Reshaping a nanobody against a RusA family endonuclease

The target was a RusA family crossover junction endodeoxyribonuclease from Roseobacteraceae, or possibly one domain of it. Enzymes of this family cut four-way DNA junctions.

Target sequence: MNDDVFHEVTLPLEFMVSGTPVSLQGSPKSKSAWKQEVRKAVHATVPEGAWLFEHKISVTIYDFPADTPAGDVDNIVKVILDAMNGTVYADDNQVARVAVQRFLPEEVANFTDPPNVVAKAMAIGDPPFVFIRVSDDPIGEAQ

Starting nanobody (VHH) sequence: EVQLVESGGGLVQAGGSLRLSCVASGIILSRILTAWYRQPPGNERDWVATILGDRTGYADSVKGRFTVSRDNAKNTLYLQMNSLEPEDTATYYCWDSSSDIWGQGTLVTVSS

Predicted complex (target, then binder):
């Protein structure tokens, strides 16, 4: 469509979401609220009318809790992916790779040489937060 | 494919100001974590400032003197450097987290 033409998002896309990610085991209300936070973060980064529709993507999730979380790290993945469905990509089958890593406060304190992106996320983020990277590199993230 | 080109360096008096620019192609700076680093002569690269969205962070040595910003229309990252000191003498680099690519650098020399 003319003025309604979707503008493809140029990858990579990186953003941070303040708060504690909600587990797949969470209540419907808490999952909905967290999805709204993820969508707000996406829209703050991606202009209106810019969407990714067509190609395979890789999603990297770095979780920075304020203290030791109750649930397993993999349980936070699905709710985040669902929030991005319809805003970053059109269909879950576009997601060819998911990487998730939790960085506990005590583990962060023991880093002697963290990767630059992790170090910089910690420098600007205030736990709890999640850093999310979406890329078109199906093998892995750029080094 | 991804290119970062720094500019704006030069010779400046202590107490002076300078604005560095980093023009990007092949990526959209507003959508990724980016940073400024500097390498003093004979030393390692040191982190200076980071920006992601509307969040910024600074090294203690530059807080209050340097400001990182971005012009999305020009796909350009800036570093405004005020109250420059001789210790700020370095080659300044911009950096992009997604490709882990560095620019060529721009030399800043602060004279007393």
């Amino acid at each position: 469509m003319n003025d309604d033409v979707f503008h493809e998002v140029t990858l990579p896309l990186e953003f941070m979401v303040s708060g504690t990610p909600v587990s797949l085991q969470g209540s419907p209300k808490s999952k909905s609220a967290w999805k709204q936070e993820v969508r707000k973060a996406v829209h703050a980064t991606v202009p209106e009318g810019a969407w990714l529709f067509e190609h395979k993507i890789s999603v990297t999730i770095y979780d920075f809790p304020a203290d030791t979380p109750a649930g397993d790290v993999d349980n936070i993945v699905k709710v985040i992916l669902d929030a991005m469905n319809g805003t970053v990509y059109a269909d879950d089958n576009q997601v060819a790779r998911v990487a998730v890593q939790r960085f506990l406060p005590e583990e962060v304190a023991n880093f002697t040489d963290p990767p630059n992106v992790v170090a910089k996320a910690m420098a600007i983020g205030d736990p709890p937060f999640v850093f999310i990277r979406v890329s078109d590199d199906p093998i892995g993230e750029a080094q | 494919e991804v290119q970062l080109v720094e500019s704006g360096g030069g010779l400046v008096q202590a107490g002076g100001s300078l604005r560095l620019s980093c023009v990007a192609s092949g990526i959209i700076l507003s959508r990724i974590l980016t940073a400024w680093y500097r390498q003093p002569p004979g030393n390692e690269r040191d982190w200076v400032a980071t920006i992601l969205g509307d969040r910024t962070g600074y090294a203690d040595s530059v807080k209050g003197r340097f400001t990182v910003s971005r012009d999305n229309a020009k796909n350009t990252l800036y570093l405004q450097m005020n109250s420059l000191e001789p210790e700020d003498t370095a080659t300044y680099y911009c950096w992009d987290s997604s490709s882990d690519i560095w620019g060529q650098g721009t030399l800043v020399t602060v004279s007393s």

The site on the target combined a strand running from L13 to S18, nearby strand residues F131 and R133, loop residues T10 and P12, and a helical face bearing N116, V117, K120 and I124. Numbering is sequential along each chain and follows no antibody scheme. All structures and binding effects here were computed, not observed.

Each design was made from the incumbent, the best design so far, and compared with it. Changed residues always belong to the nanobody, and the residues they touched belong to the target unless noted.

The first design combined L52I and T56V in CDR2. L52 had rested against the target's E14, F15, M16, I124 and F131, while T56 only grazed I124. For this variant, binding probably deteriorated sharply. No reliable complex emerged, so there were no new contacts to read. Isoleucine branches closer to the backbone than leucine and may have fitted this hydrophobic patch poorly, though T56V could have contributed.

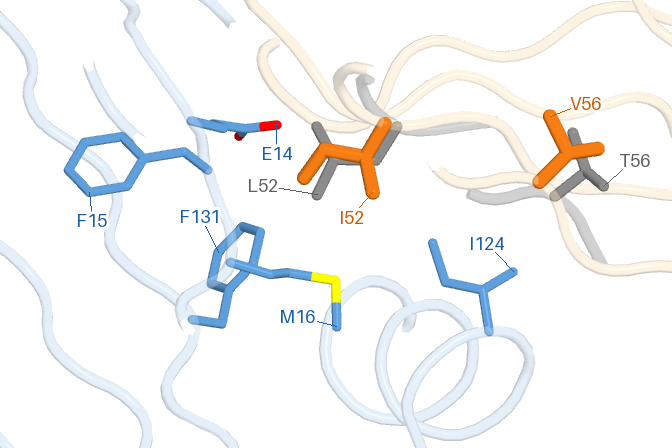
L52I and T56V near target E14, F15, M16, I124 and F131, with old side chains gray, new ones orange and target residues blue. Throughout, dashed lines are the polar contacts of just the one model drawn; the text goes by what most predictions agree on, which may be fewer bonds.

Next came I32G in CDR1 and D100H in CDR3. I32 had lain against P12 and E14, and D100 had brushed N116. Binding dropped steeply, per the model, and the nanobody found no convincing placement. Glycine removes the side chain and loosens the backbone, a plausible cost beside the target strand, but the two effects could not be separated.

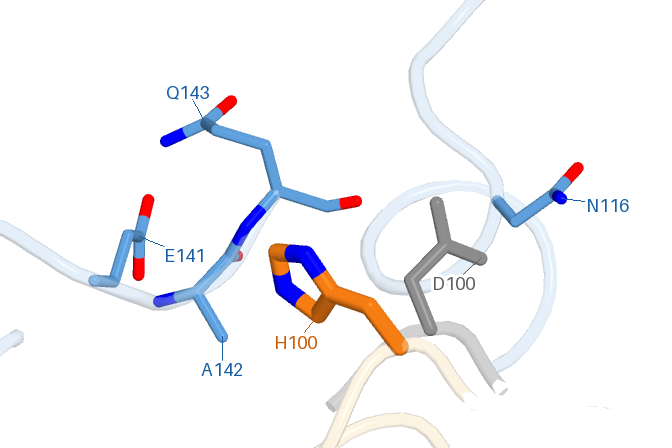
D100H, overlaid on the earlier pose, near target N116, E141, A142 and Q143.

Another design carried I32L, G57M, S97H and D100Y. I32 had touched P12 and E14, and S97 had hydrogen-bonded to E14 and touched V117. G57 lay at the edge of A123 and I124, and D100 at the edge of N116. The variant showed greatly reduced predicted binding, with no dependable pose. Several side chains grew at once, so crowding was one possible cause.

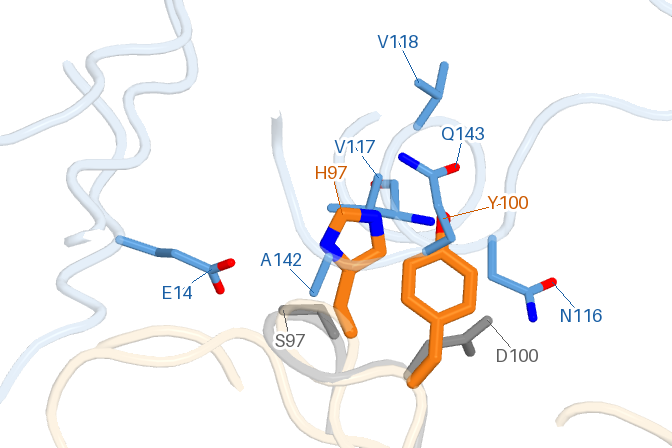
S97H and D100Y, overlaid on the earlier pose, near target E14, N116 and V117.

R31E was tested alone. R31, in CDR1, had leaned on V9 and L13 while its backbone hydrogen-bonded to the backbone of E14. Predicted binding went far down, and the complex could not be placed with confidence. Glutamate may have brought negative charge too near the target's E14, or covered the nonpolar L13 poorly.

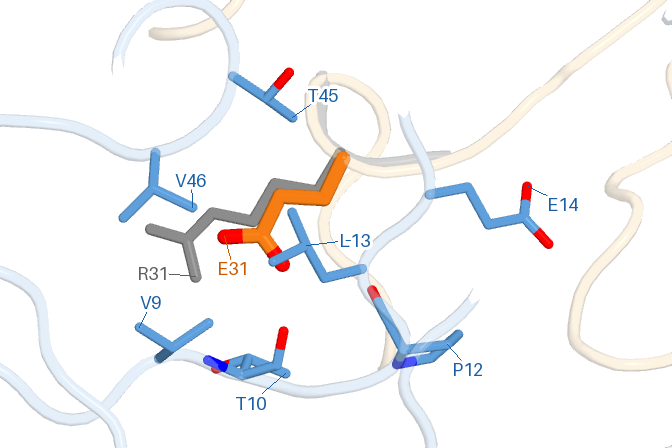
R31E, overlaid on the earlier pose, near target V9, T10, L13 and E14.

I27M, I32N, R55M and S98D came together. I27 had no stable contact, and I32 sat on P12 and E14. R55 had lain across M16 and I124 and hydrogen-bonded to S18, while S98 touched P12 and made a backbone hydrogen bond to R133. Binding probably deteriorated severely, and no trustworthy structure resulted. Polar asparagine against P12 or aspartate near E14 could have been responsible.

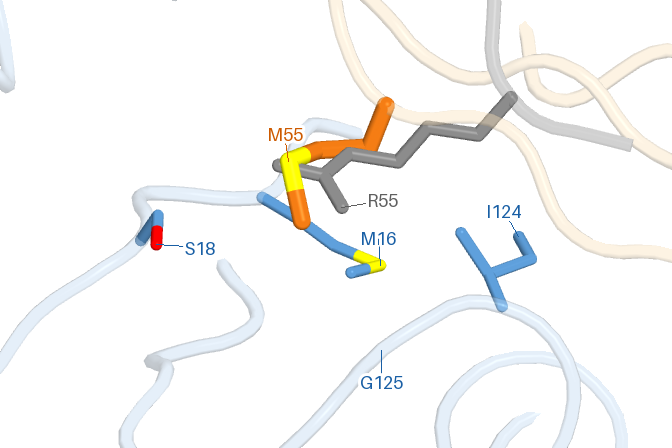
R55M near target M16, S18, I124 and G125.

S30T was paired with L52A. S30 had skimmed T45, whereas L52 occupied the patch around F15, M16 and F131. According to the model, binding fell a long way and the pose became uncertain. Alanine would leave much of leucine's space empty, which seemed a likelier cause than the peripheral threonine.

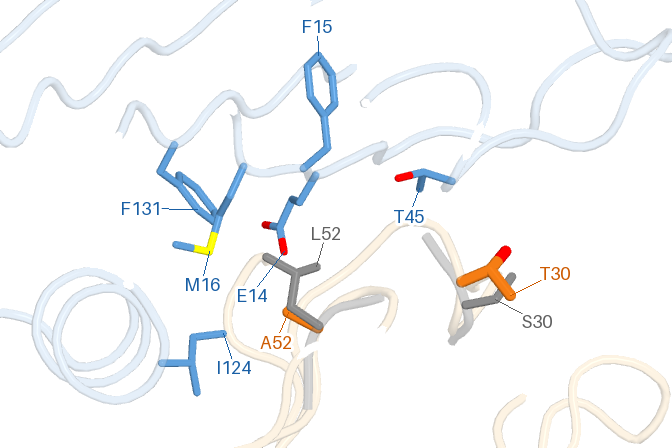
L52A and S30T, overlaid on the earlier pose, near target F15, M16, T45 and F131.

The next pair was L33F and S97A. L33, in CDR1, had made a backbone hydrogen bond to E14 and touched K120, and S97 had bonded to E14 beside V117. This variant showed much weaker predicted binding and no settled pose. Either the added ring or the lost hydroxyl might have been costly.

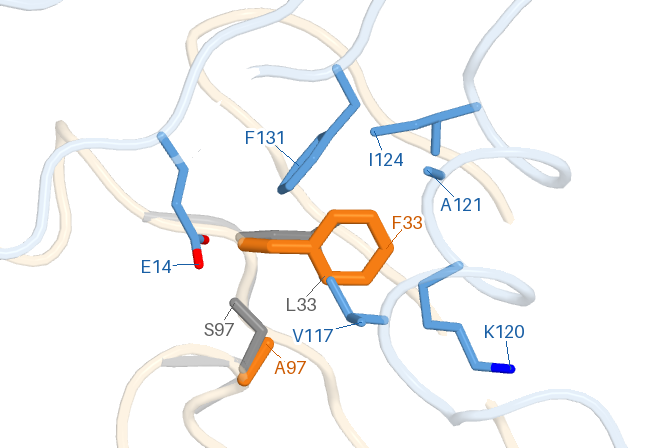
L33F and S97A, overlaid on the earlier pose, near target E14, V117, K120 and I124.

R55Y and S97D replaced the arginine that met M16, S18 and I124 and the serine that met E14 and V117. Modelled binding went down heavily, leaving no credible arrangement to inspect. Aspartate put a negative charge where serine had bonded to the acidic E14, suggesting repulsion, although tyrosine's share was unknown.

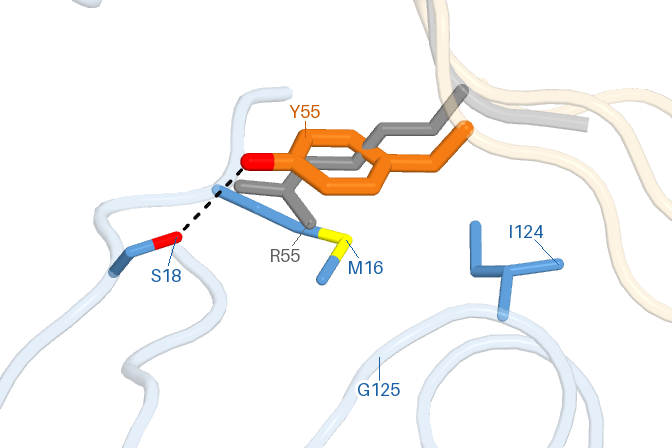
R55Y near target M16, S18, I124 and G125.

I32S, G57S, S98Q and S99A followed. I32 had covered P12 and E14, G57 had bordered A123 and I124, S98 had met P12 and R133, and S99 had no lasting partner. Binding probably became far weaker, again without a reliable complex. Serine at 32 gave up nonpolar surface against P12, but any of the changes could have mattered.

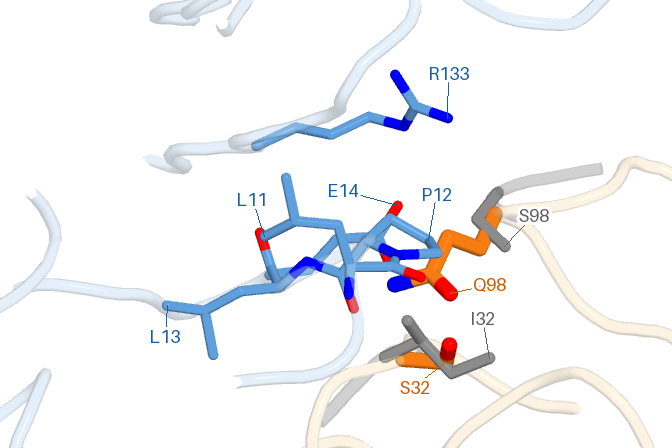
S98Q and I32S, overlaid on the earlier pose, near target P12, E14 and R133.

R31H was another single change to the arginine that lay on V9 and L13. Binding rose greatly, per the model, and this design became the incumbent. H31 kept the backbone pairing with E14, hydrogen-bonded to the backbone of T10, and nestled against T10, L13 and T45. The nanobody's Y37 lost contact with K120. A compact, largely neutral ring able to hydrogen-bond apparently suited this spot better than either charged side chain.

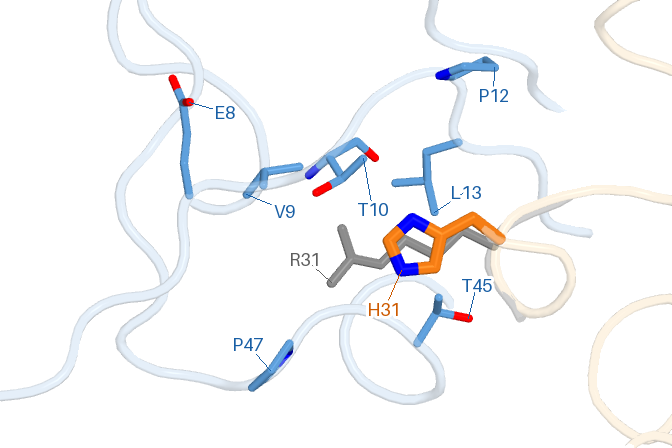
R31H near target V9, T10, L13 and T45.

On that background came S30V, L52F, G57L and S98G. L52 had held the patch around F15 and F131, and S98 had touched P12. S30 was barely in reach of T45, and G57 of A123 and I124. The variant showed greatly reduced predicted binding and no well-defined pose. Leucine at 52 had now been replaced by a differently branched, a smaller and a larger residue, which suggested a close shape requirement, though each had come with other changes.

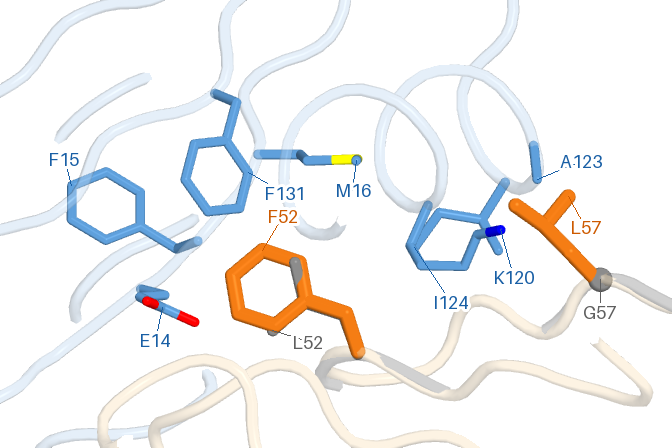
L52F and G57L, overlaid on the earlier pose, near target F15, M16, A123, I124 and F131.

L33F was then tested by itself, replacing the leucine that touched K120 and bonded through its backbone to E14. Predicted binding went far down. F33 kept that bond and reached V117, K120, A121, I124 and F131. The nanobody's Y37 gained a hydrogen bond to K120, while its S97 lost V117. These broader contacts did not explain the result. Perhaps the ring was too bulky between helix and strand, which would also fit the earlier design containing it.

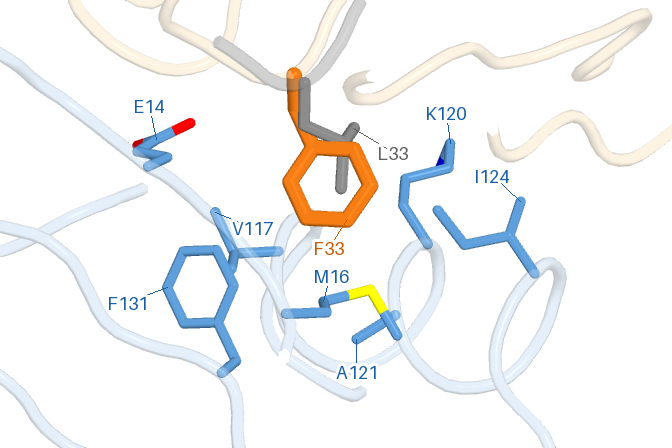
L33F near target V117, K120, A121, I124 and F131.

T50A and T56I changed CDR2, where T50 had touched K120 and I124 and T56 had just reached I124. Binding probably improved, and both changes were carried forward. A50 touched only K120, and I56 still barely met I124. Elsewhere in the nanobody, L33 gained V117, W95 gained K120 and L52 lost I124. The smaller residue at 50 may have let the helix settle differently, but neither change was isolated.

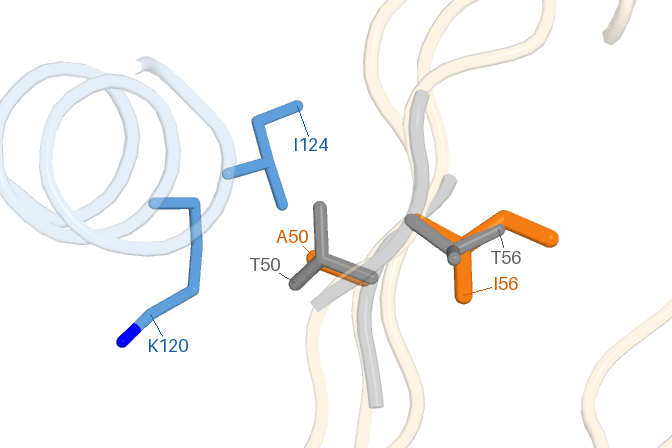
T50A and T56I near target K120 and I124.

I32V, R55F, W95E and S97T were introduced together. I32 had lain on P12 and E14, and R55 on M16 and I124 with a bond to S18. W95 had covered N116, V117 and K120, and S97 had bonded to E14 beside V117. Binding rose in the model, making this the incumbent.

V32 kept isoleucine's partners, and F55 stayed on M16 and I124 without the S18 bond. E95 hydrogen-bonded to N116, and T97 pressed against N116, V117 and K120. The nanobody's Y37 bonded to K120, its L33 traded V117 for I124, and its S98 left P12 and R133 to bond with E14. Phenylalanine plausibly suited its nonpolar partners, and threonine may have taken over tryptophan's packing, but the gain belonged to the whole set.

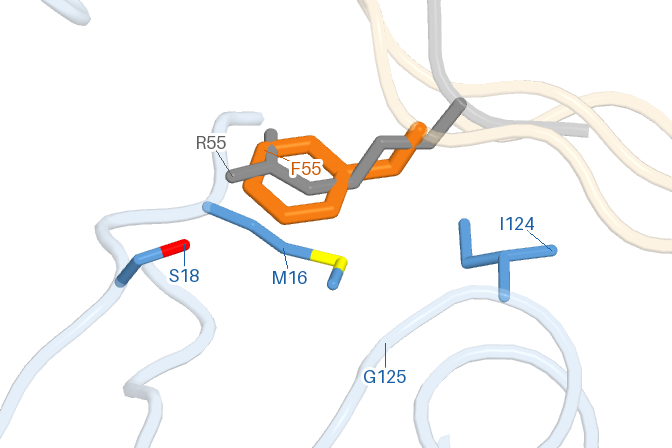
R55F near target M16, S18, I124 and G125.

S98Y replaced the serine now hydrogen-bonded to E14. The variant showed essentially unchanged predicted binding, so the incumbent stayed. Y98 spread over P12, E14, R133 and S135, while the nanobody's T97 lost K120. The added packing may simply have offset the lost interactions.

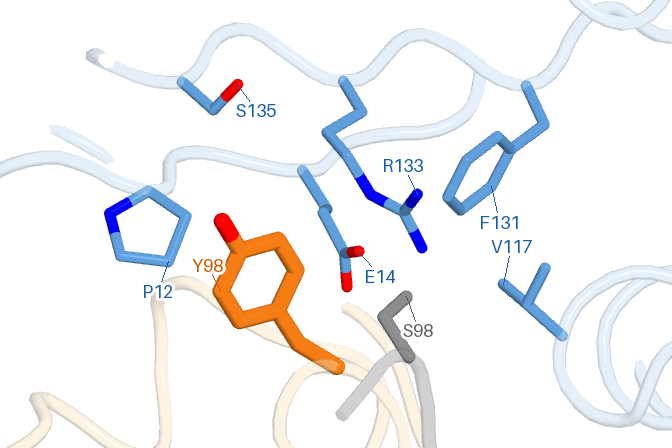
S98Y near target P12, E14, R133 and S135.

H31R was combined with T97D. H31 had bonded to the backbones of T10 and E14 and touched L13 and T45, and T97 had rested on N116, V117 and K120. Predicted binding went down. R31 kept both backbone bonds, added a hydrogen bond to T10 and reached V46. D97 formed salt bridges with K120 and R133 but sat close to the like-charged E14. The nanobody's E95 also paired with K120, while its I28 lost T10, L33 lost I124 and Y37 lost its bond to N116. Giving up histidine and bringing an acid near E14 could each have outweighed the salt bridges, in keeping with the earlier designs.

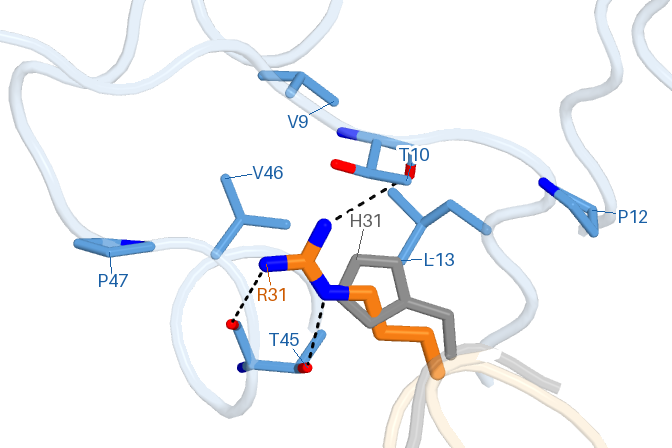
H31R near target T10, L13, T45 and V46.

The best design overall carried R31H, I32V, T50A, R55F, T56I, W95E and S97T. It was predicted to bind far better than the start, with a confidently modelled interface.

Final sequence: EVQLVESGGGLVQAGGSLRLSCVASGIILSHVLTAWYRQPPGNERDWVAAILGDFIGYADSVKGRFTVSRDNAKNTLYLQMNSLEPEDTATYYCEDTSSDIWGQGTLVTVSS

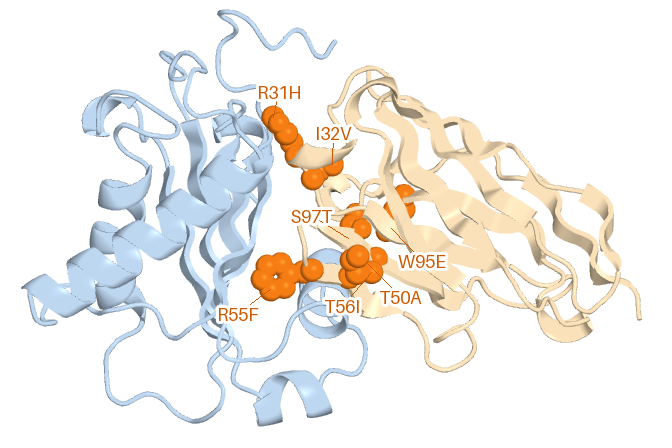
The whole final complex, with the target pale blue, the nanobody pale orange and side chains that differ from the start as orange spheres.

The predictions favored a binder whose CDR1 backbone paired with the target at E14, with histidine at 31 beside T10 and L13, valine or isoleucine at 32 against P12, and leucine at 33. In CDR2 they favored leucine at 52 on F15, M16 and F131, and accepted phenylalanine at 55 over M16 and I124. The target's helix was met by the nanobody's framework Y37 and W47, a small residue at 50, glutamate at 95 bonding to N116, and threonine at 97. Position 98 tolerated serine or tyrosine.

The clearest things to avoid, each tested alone, were glutamate at 31 and phenylalanine at 33. Combined changes also cautioned against replacing L52, putting glycine or polar residues at 32, and placing aspartate at 97 near the target's E14. In these predictions, well-fitted side chains appeared to matter more than extra contacts or salt bridges.